# A nanobody interface with the UPF0102 protein DSM104443_00652

## The starting design

The starting design was a 116-residue nanobody that lay across strands and flanking helices of its target, the UPF0102 protein DSM104443_00652 from Betaproteobacteria. All structures were computed, and every statement about binding is a prediction from a modeled interface rather than a measurement.

Target sequence: MPRVATGRRTARQVDGVAAEDRAAQHLADHGLVILARNFRTRFGEVDLIARDEGTLVFVEVRRRLSSARWGGALESVGPLKQRRLVAAARIYLSRLPSEPPCRFDVVALEGEECIWVRDAFVIA

Starting nanobody: EVQLVESGGGLVQAGGSLRLFCAASGFTLSDYTVAWLRQAPGKRREWVALIEPNGYTHYADSVKDRFTISRDNAKNTVSLQMNSLKPEDTAIYFCARYDFYGRELWGQGTQVTVSS

Folding the sequences together gives this model.
């Protein structure tokens, strides 16, 4: 079949873009400025990078469904994922002329609900 | 020399429309997140609309469905179409560009006055 298009985008990739867009809108509604998306390194990636006044915010976006609802969404960012997010953030910060205050947030999405956890964890 | 210059402000009756322009010189505006903010007398500056380098747009609740932010790369400008204007929209409107580090570059502002 000469018309078969192979793998232009997976369903998982499309779902991730939609969740990322909704997270970005939610943050913007709360006054954050979205600076960059999908900052990727060999050691990890950051879904959204935003500015909250003078603070640089590294955001993990999660599409989560859980019977434990809010607790389940937060628990899905385990130690390995946290380390990879921090590794990518440190590379981003190393490119700056001076290091601003920063923090890590999680935005979890379930249907129409959006849970934004500020200062979800700290850099070790 | 890098600059942002706002234009298009003025006096308009409630229900009317205005289009603001933010022109950049010395750099390519489309590489950066650009926002419109406004400051009414005696109030803090508040964000109005934002456009990302990839074209995604975001709006404050107070202006959703009435204002449209857009980018014209050929002219190196960002514009704000403001429809169904209300007296509450009276403010100095500022254009801001945010670099990859979140540092701001501001224009001098343009006055919008909406009379009832």
């Amino acid at each position: 079949m000469p018309r078969v298009a192979t793998g232009r985008r997976t369903a998982r990739q499309v779902d991730g873009v939609a969740a990322e867009d909704r997270a970005a809108q939610h943050l913007a509604d709360h006054g954050l400025v979205i600076l960059a998306r999908n900052f990727r390194t060999r050691f990890g990636e950051v879904d959204l990078i935003a500015r909250d006044e003078g603070t640089l915010v590294f955001v993990e976006v999660r599409r989560r469904l859980s019977s434990a609802r809010w607790g389940g969404a937060l628990e899905s960012v385990g130690p390995l994922k946290q380390r990879r997010l921090v590794a990518a953030a440190r590379i981003y910060l190393s490119r700056l002329p001076s290091e601003p205050p920063c923090r890590f947030d999680v935005v979890a999405l379930e249907g129409e609900e959006c849970i934004w956890v500020r200062d979800a964890f700290v850099i070790a | 020399e890098v600059q942002l210059v706002e234009s298009g402000g003025g006096l308009v009756q409630a229900g009317g429309s205005l289009r603001l322009f933010c022109a950049a010189s010395g750099f390519t505006l489309s590489d950066y997140t650009v926002a419109w903010l406004r400051q009414a007398p005696g109030k803090r500056r508040e964000w109005v609309a934002l456009i990302e380098p990839n074209g995604y747009t975001h709006y404050a609740d107070s202006v959703k469905d009435r204002f449209t932010i857009s980018r014209d790369n050929a002219k190196n400008t960002v514009s704000l179409q403001m429809n169904s204007l209300k007296p509450e929209d009276t403010a100095i409107y500022f254009c801001a560009r945010y670099d990859f580090y979140g540092r701001e570059l501001w224009g001098q502002g343009t006055q919008v006055t909406v009379s009832s």

Numbering runs sequentially along each chain, without an antibody scheme. In the binder's CDR1, Thr33 hydrogen-bonded to the backbone of target Ile34. In CDR2, Leu50 rested on target Val33, while Glu52 and Tyr56 met target Arg37. Binder His58 and framework Trp47 lay against the helix carrying target Ala28, and binder Asp61 sat near the like charge of target Asp29. CDR3 reached from target Val33 and Arg51 to target Tyr92, Arg95 and Leu96.

Each variant was made from, and compared with, the best binder so far, called the reference.

## The CDR3 and CDR2 contact patches

Tyr101Phe with Gly102Phe was predicted to diminish binding sharply. In CDR3, Tyr101 had lain against target Arg95 and Leu96, and the Gly102 backbone had hydrogen-bonded to target Arg51. The variant had no reliable pose. A ring in place of glycine may have crowded the loop, although the lost tyrosine hydroxyl could also have mattered.

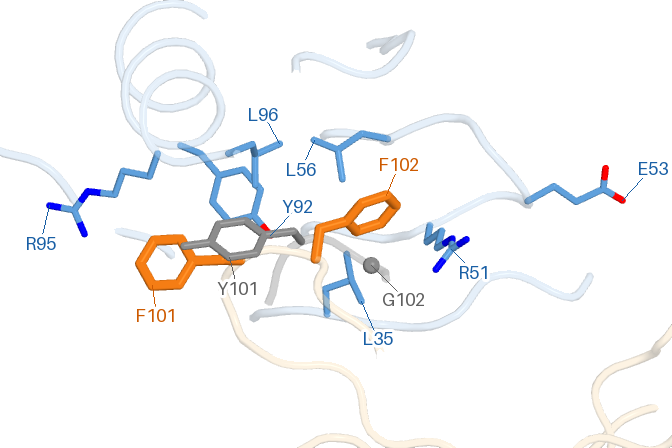
Gly102Phe and Tyr101Phe near target Arg51, Arg95 and Leu96, with old side chains gray, new ones orange and target residues blue. These views use one predicted model apiece and draw its polar contacts as dashes; the description keeps to bonds found in a majority of the models.

Glu52Leu with Tyr98Phe was predicted to be strongly deleterious. Glu52 had touched target Ile34 and formed a salt bridge with target Arg37, while Tyr98 in CDR3 had covered target Val33. Leucine cannot pair with a charge, a plausible cost, but the uncertain complex left the two replacements unresolved.

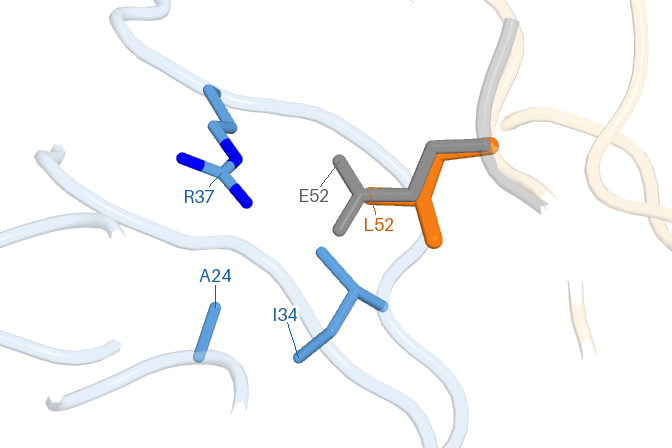
Glu52Leu, laid onto the reference pose, beside target Ala24, Ile34 and Arg37.

Combining Tyr56Glu and Glu104Asp was predicted to diminish binding greatly. Tyr56 had contacted target Arg37 and hydrogen-bonded to target Asp21, and Glu104 in CDR3 had formed a salt bridge with target Arg51. No dependable pose emerged. The new glutamate may have repelled target Asp21, and the shorter aspartate may have reached its arginine poorly.

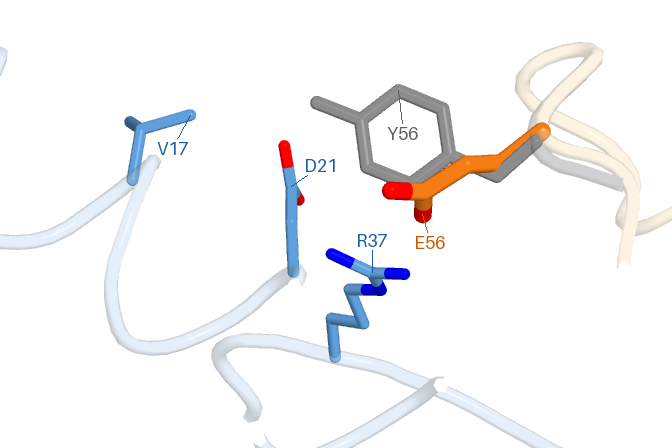
Tyr56Glu, overlaid on the reference pose, near target Val17, Asp21 and Arg37.

Together, Thr33Pro, Asp99Glu and Tyr101Ser were predicted to be deleterious. Proline lacks the hydroxyl with which threonine can bond to the target Ile34 backbone, and serine offers target Arg95 and Leu96 less surface than tyrosine. Asp99 in CDR3 had only grazed target Leu35. With the variant's placement uncertain, no single cause stood out.

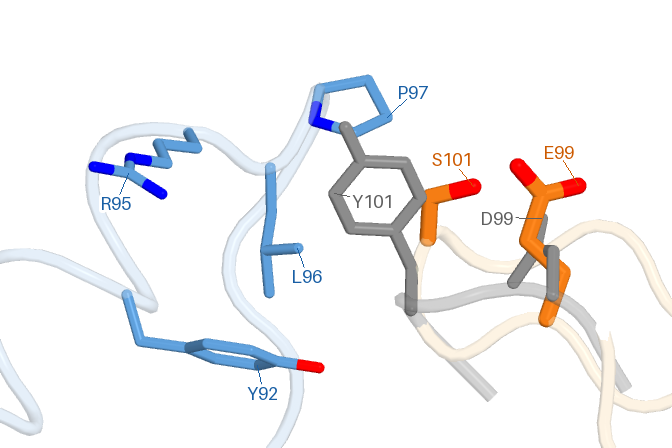
Tyr101Ser and Asp99Glu on the reference pose, with target Tyr92, Arg95 and Leu96.

The variant carrying Tyr98Val and Phe100Ser was predicted to be highly deleterious. Tyr98 had rested on target Val33, and Phe100 had made a backbone hydrogen bond to target Tyr92. Serine could in principle keep that bond, so lost bulk in CDR3 seemed a likelier reason that the binder found no convincing position.

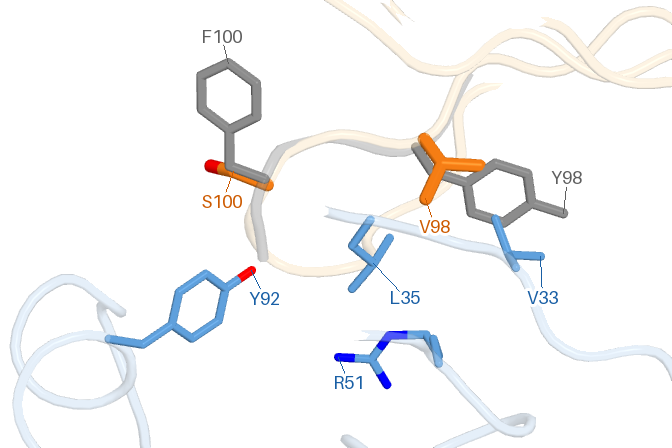
Phe100Ser and Tyr98Val near target Val33, Leu35, Arg51 and Tyr92.

Tyr56Asp alone was predicted to diminish binding severely. It exchanged the ring lying on target Asp21 and Arg37 for a short acid, and the pose became unreliable. This single replacement showed that the position was sensitive, probably through lost packing, repulsion from target Asp21, or both. The starting design remained the reference.

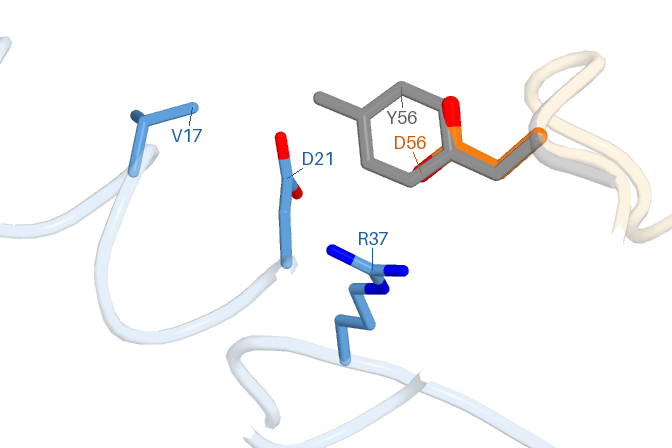
Tyr56Asp, placed on the reference pose, near target Asp21 and Arg37.

## Binder position 100 and the target strands

Thr33Ala, Asn54Leu and Phe100Trp were jointly predicted to boost binding, and the variant became the reference. Ala33 gave up the hydrogen bond to target Ile34, while Leu54 in CDR2, like asparagine before it, only brushed target Arg37. Trp100 kept the backbone bond to target Tyr92, and binder Tyr98 gained packing against target Arg51. A better-seated CDR3 may have outweighed the lost bond, but no replacement could be credited individually.

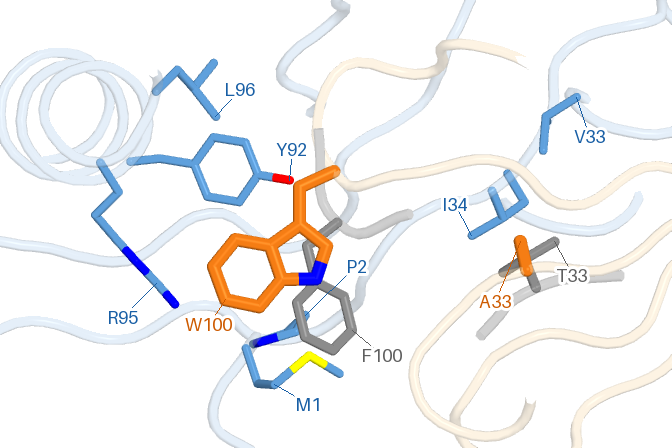
Phe100Trp and Thr33Ala with target Val33, Ile34, Tyr92 and Arg95.

Asp99Val, Trp100Gln and Glu104Tyr were predicted to be strongly deleterious as a set. They removed an acid near target Leu35, the ring of the residue bonded to target Tyr92, and the charge paired with target Arg51. The broken salt bridge was a reasonable suspect, although no trustworthy pose was available to confirm it.

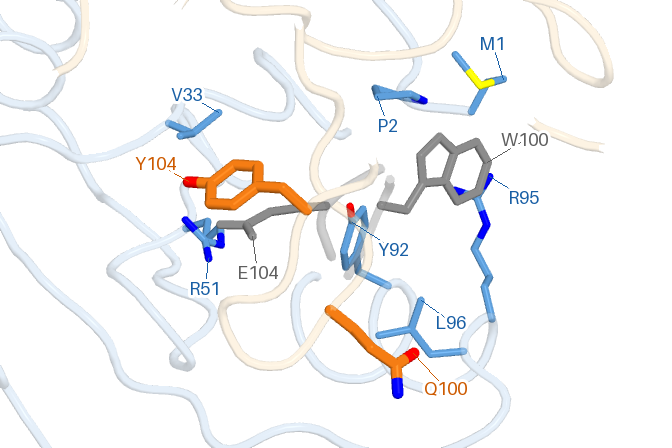
Trp100Gln and Glu104Tyr, superimposed on the reference pose, near target Arg51 and Tyr92.

Pairing Leu54Ala with Tyr98Gly was predicted to diminish binding drastically. Leu54 had scarcely met target Arg37, whereas Tyr98 had pressed against target Val33 and Arg51. Glycine removes that surface and loosens the backbone, making it the more likely source of the poorly defined complex.

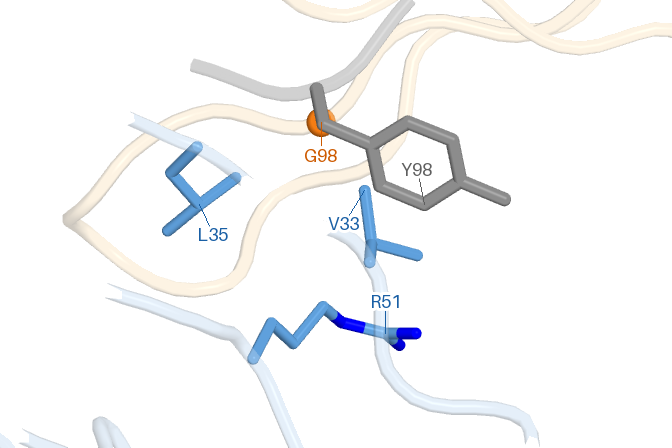
Tyr98Gly on the reference pose, beside target Val33, Leu35 and Arg51.

Leu50Phe with Trp100Met was predicted to be beneficial, and both were carried forward. Where leucine had reached only target Val33, Phe50 also covered target Ala28 and Ile34. Met100 retained the backbone hydrogen bond to target Tyr92 and added packing against it, although binder His58 lost its packing with target Gln25. A broader ring in CDR2 and a flexible chain in CDR3 may each have fitted the nonpolar surfaces more closely.

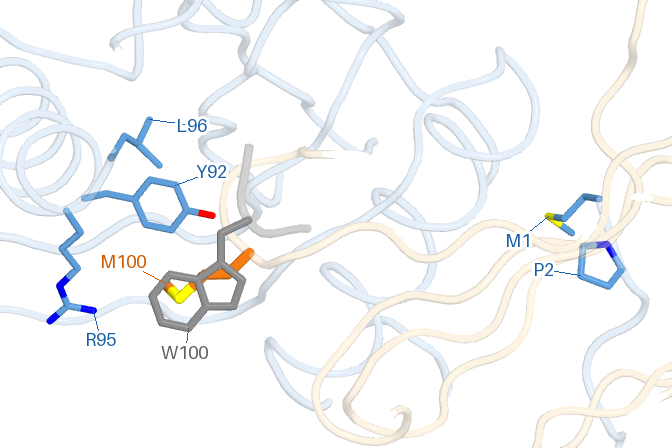
Trp100Met beside target Tyr92, Arg95 and Leu96.

## Around target Arg51 and Arg37

The combination of Tyr98Phe, Asp99Lys and Gly102Ser was predicted to be severely deleterious. The original residues had respectively lain on target Val33, skimmed target Leu35 and bonded through the backbone to target Arg51. Removing a hydroxyl, reversing a charge and restricting a glycine could each have disturbed CDR3, and the unsettled pose did not distinguish among them.

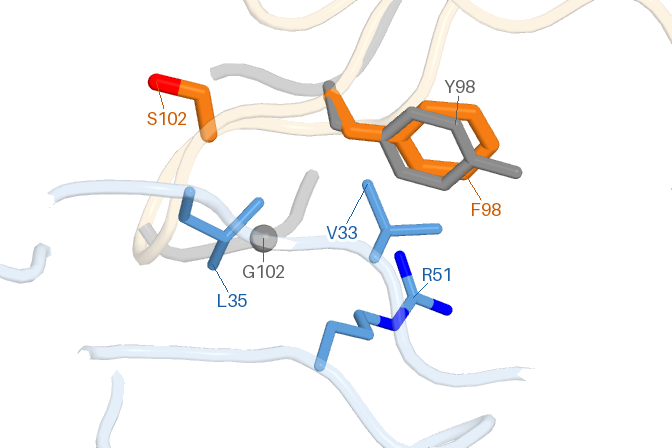
Tyr98Phe and Gly102Ser, laid onto the reference pose, near target Val33, Leu35 and Arg51.

Tyr56Phe with Gly102Trp was predicted to diminish binding sharply. Phenylalanine preserved the ring that had met target Asp21 and Arg37, but tryptophan added great bulk where the binder backbone had approached target Arg51. The complex could not be placed with confidence. Crowding was a plausible cause, without excluding a role for the Tyr56 hydroxyl.

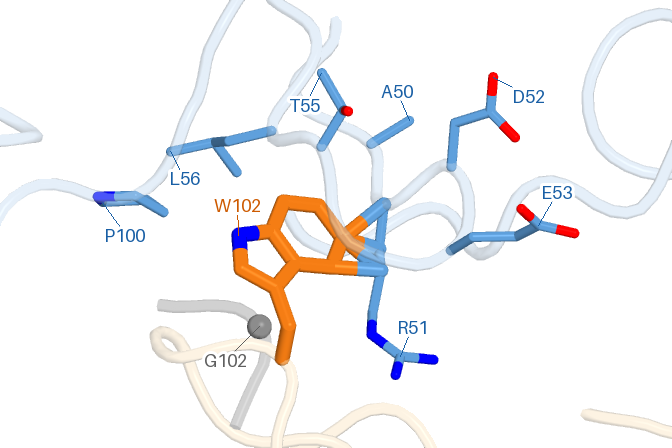
Gly102Trp among target Arg51, Glu53, Leu56 and Pro100.

Phe50Leu, Tyr101Phe and Glu104Lys together were predicted to be highly deleterious. The first withdrew the ring spanning target Ala28, Val33 and Ile34, and the second removed a hydroxyl near target Arg95 and Leu96. The third put a positive charge where glutamate had paired with target Arg51. Repulsion and reduced packing may both have contributed to the lack of a credible pose.

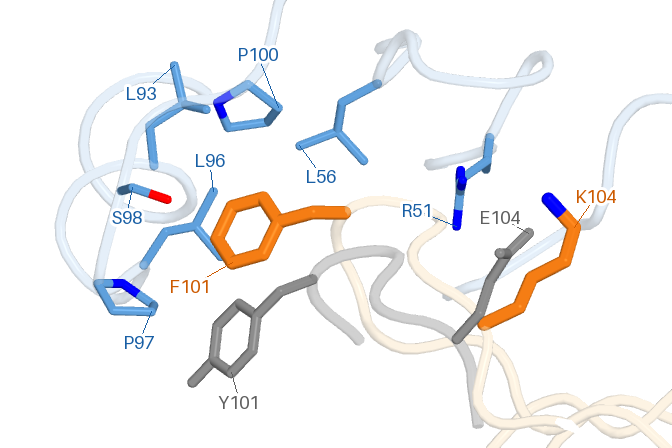
Tyr101Phe and Glu104Lys, overlaid on the reference pose, near target Arg51, Leu96 and Pro97.

Introducing Tyr56Arg and Thr57Leu was predicted to diminish binding greatly. In CDR2, Thr57 had made only marginal contact with target Gln25, whereas Tyr56 had lain over target Asp21 and Arg37. Arginine might have attracted the former of that pair while repelling the latter, but its actual contacts remained uncertain.

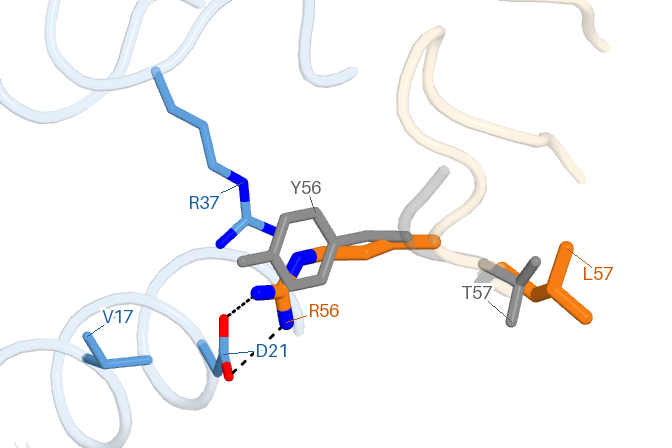
Tyr56Arg and Thr57Leu with target Val17, Asp21 and Arg37.

## CDR1 and the neighboring CDR2 loop

Ala33Thr was predicted to boost binding and gave a new reference. Restoring threonine replaced glancing contacts with target Val33 and Ile34 by the hydrogen bond to the Ile34 backbone. Binder Glu104 lost its packing against target Arg51 but kept the salt bridge. Because this replacement stood alone, it suggested that the hydroxyl was useful and that alanine had earlier been carried along by its companions.

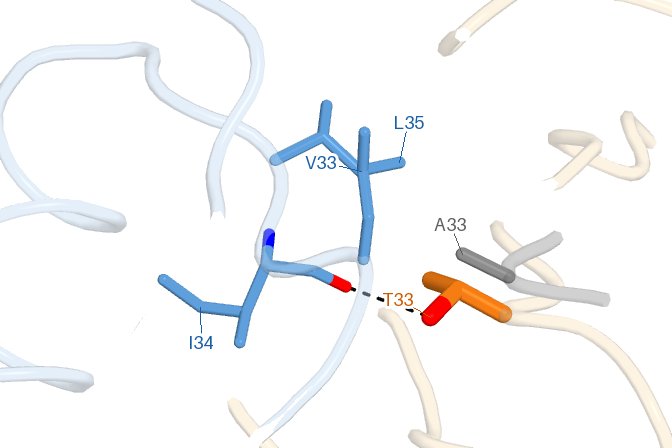
Ala33Thr beside target Val33, Ile34 and Leu35.

Leu54Asn with Tyr56Ile was predicted to be deleterious. Leu54 had held no steady contact, and asparagine only grazed target Arg37. Ile56 hardly reached target Asp21 and Arg37, against which tyrosine had packed. Elsewhere, binder Tyr101 traded target Pro97 for target Tyr92, and binder Glu104 regained packing with target Arg51. These shifts apparently did not compensate for the missing ring.

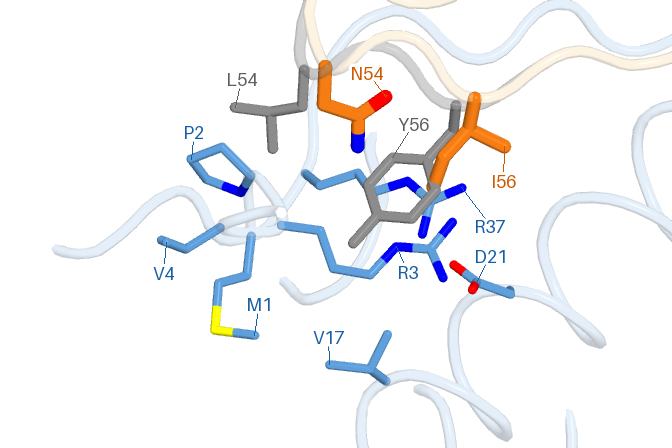
Tyr56Ile and Leu54Asn near target Val17, Asp21 and Arg37.

## The CDR3 tip and its flanks

Tyr59His with Tyr101Asp was predicted to be beneficial, and both entered the reference. In CDR2, Tyr59 had brushed target Gln25 and Asp29, whereas histidine brushed only Gln25. Tyr101 had hydrogen-bonded to the target Arg95 backbone and lain along target Arg95, Leu96 and Pro97, but aspartate kept only the Leu96 contact. These reduced contacts did not explain the gain. A negative charge near target Arg95 might have helped, although no salt bridge appeared.

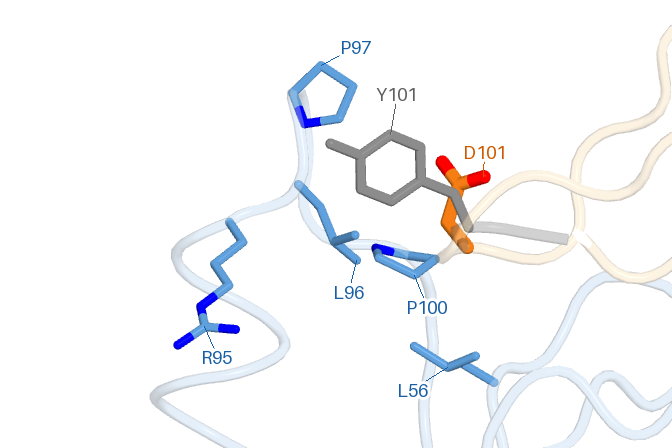
Tyr101Asp beside target Arg95, Leu96 and Pro97.

On its own, Glu104Pro was predicted to diminish binding severely. It removed the salt bridge to target Arg51 and left no well-defined complex. Proline also constrains the backbone, so the cost may have reflected loop shape as well as charge.

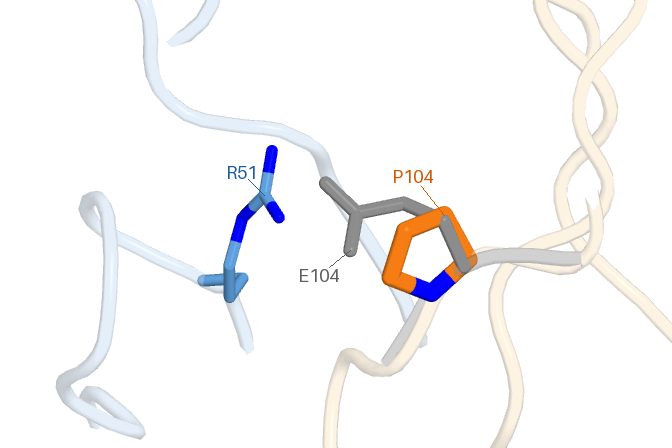
Glu104Pro, placed on the reference pose, opposite target Arg51.

Tyr98Ser, Asp101Glu and Gly102Asp were predicted to be strongly deleterious in combination. Tyr98 had by then spanned target Val33, Leu35 and Arg51, a surface too broad for serine. The other replacements lengthened the acid beside target Leu96 and added a side chain where the backbone had bonded to target Arg51. Without a reliable pose, their contributions stayed unclear.

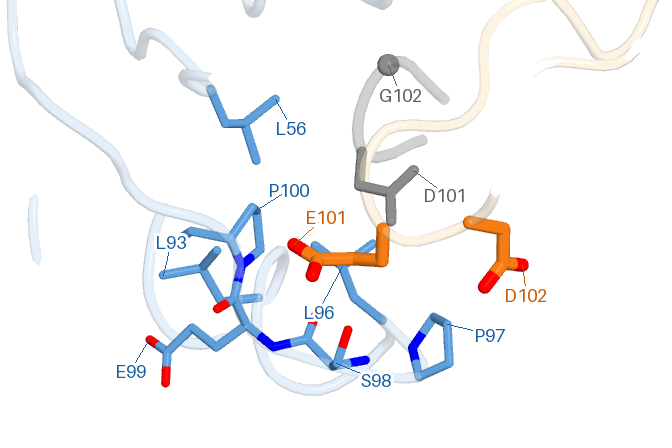
Asp101Glu and Gly102Asp on the reference pose, near target Leu56, Leu96 and Pro100.

## The whole interface

The best design was the reference established by Tyr59His and Tyr101Asp, which also carried Leu50Phe, Asn54Leu and Phe100Met relative to the start. It had a confidently modeled interface and was predicted to bind far better than the starting nanobody.

Final nanobody: EVQLVESGGGLVQAGGSLRLFCAASGFTLSDYTVAWLRQAPGKRREWVAFIEPLGYTHHADSVKDRFTISRDNAKNTVSLQMNSLKPEDTAIYFCARYDMDGRELWGQGTQVTVSS

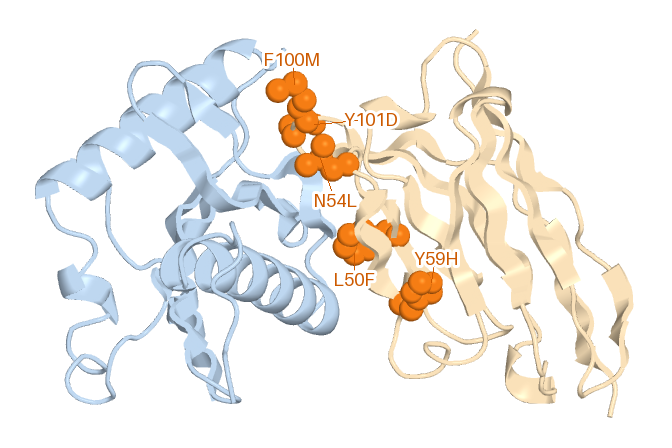
The final complex, with the target pale blue, the binder pale orange and side chains that differ from the start as orange spheres.

The predictions favored a binder that covered the target's nonpolar strand residues with aromatic rings and met its arginines with acids. Binder Phe50 and Tyr98 covered target Val33, Ile34 and Leu35, while binder Glu52 and Glu104 paired with target Arg37 and Arg51. Binder Trp47 and His58, never varied, held the adjacent helix. Single replacements gave the clearest support to Thr33, with its bond to the target backbone, and to Tyr56 and Glu104. Support for Phe50, a flexible nonpolar Met100 against target Tyr92, and a short acidic Asp101 came only from combinations.

The predictions disfavored charged or smaller residues at binder position 56 and the loss of either salt-bridging glutamate. Every variant that replaced binder Tyr98 or Gly102 was also predicted to be strongly deleterious, always alongside other replacements, so the cautious choice was to keep the tyrosine and leave position 102 without a side chain.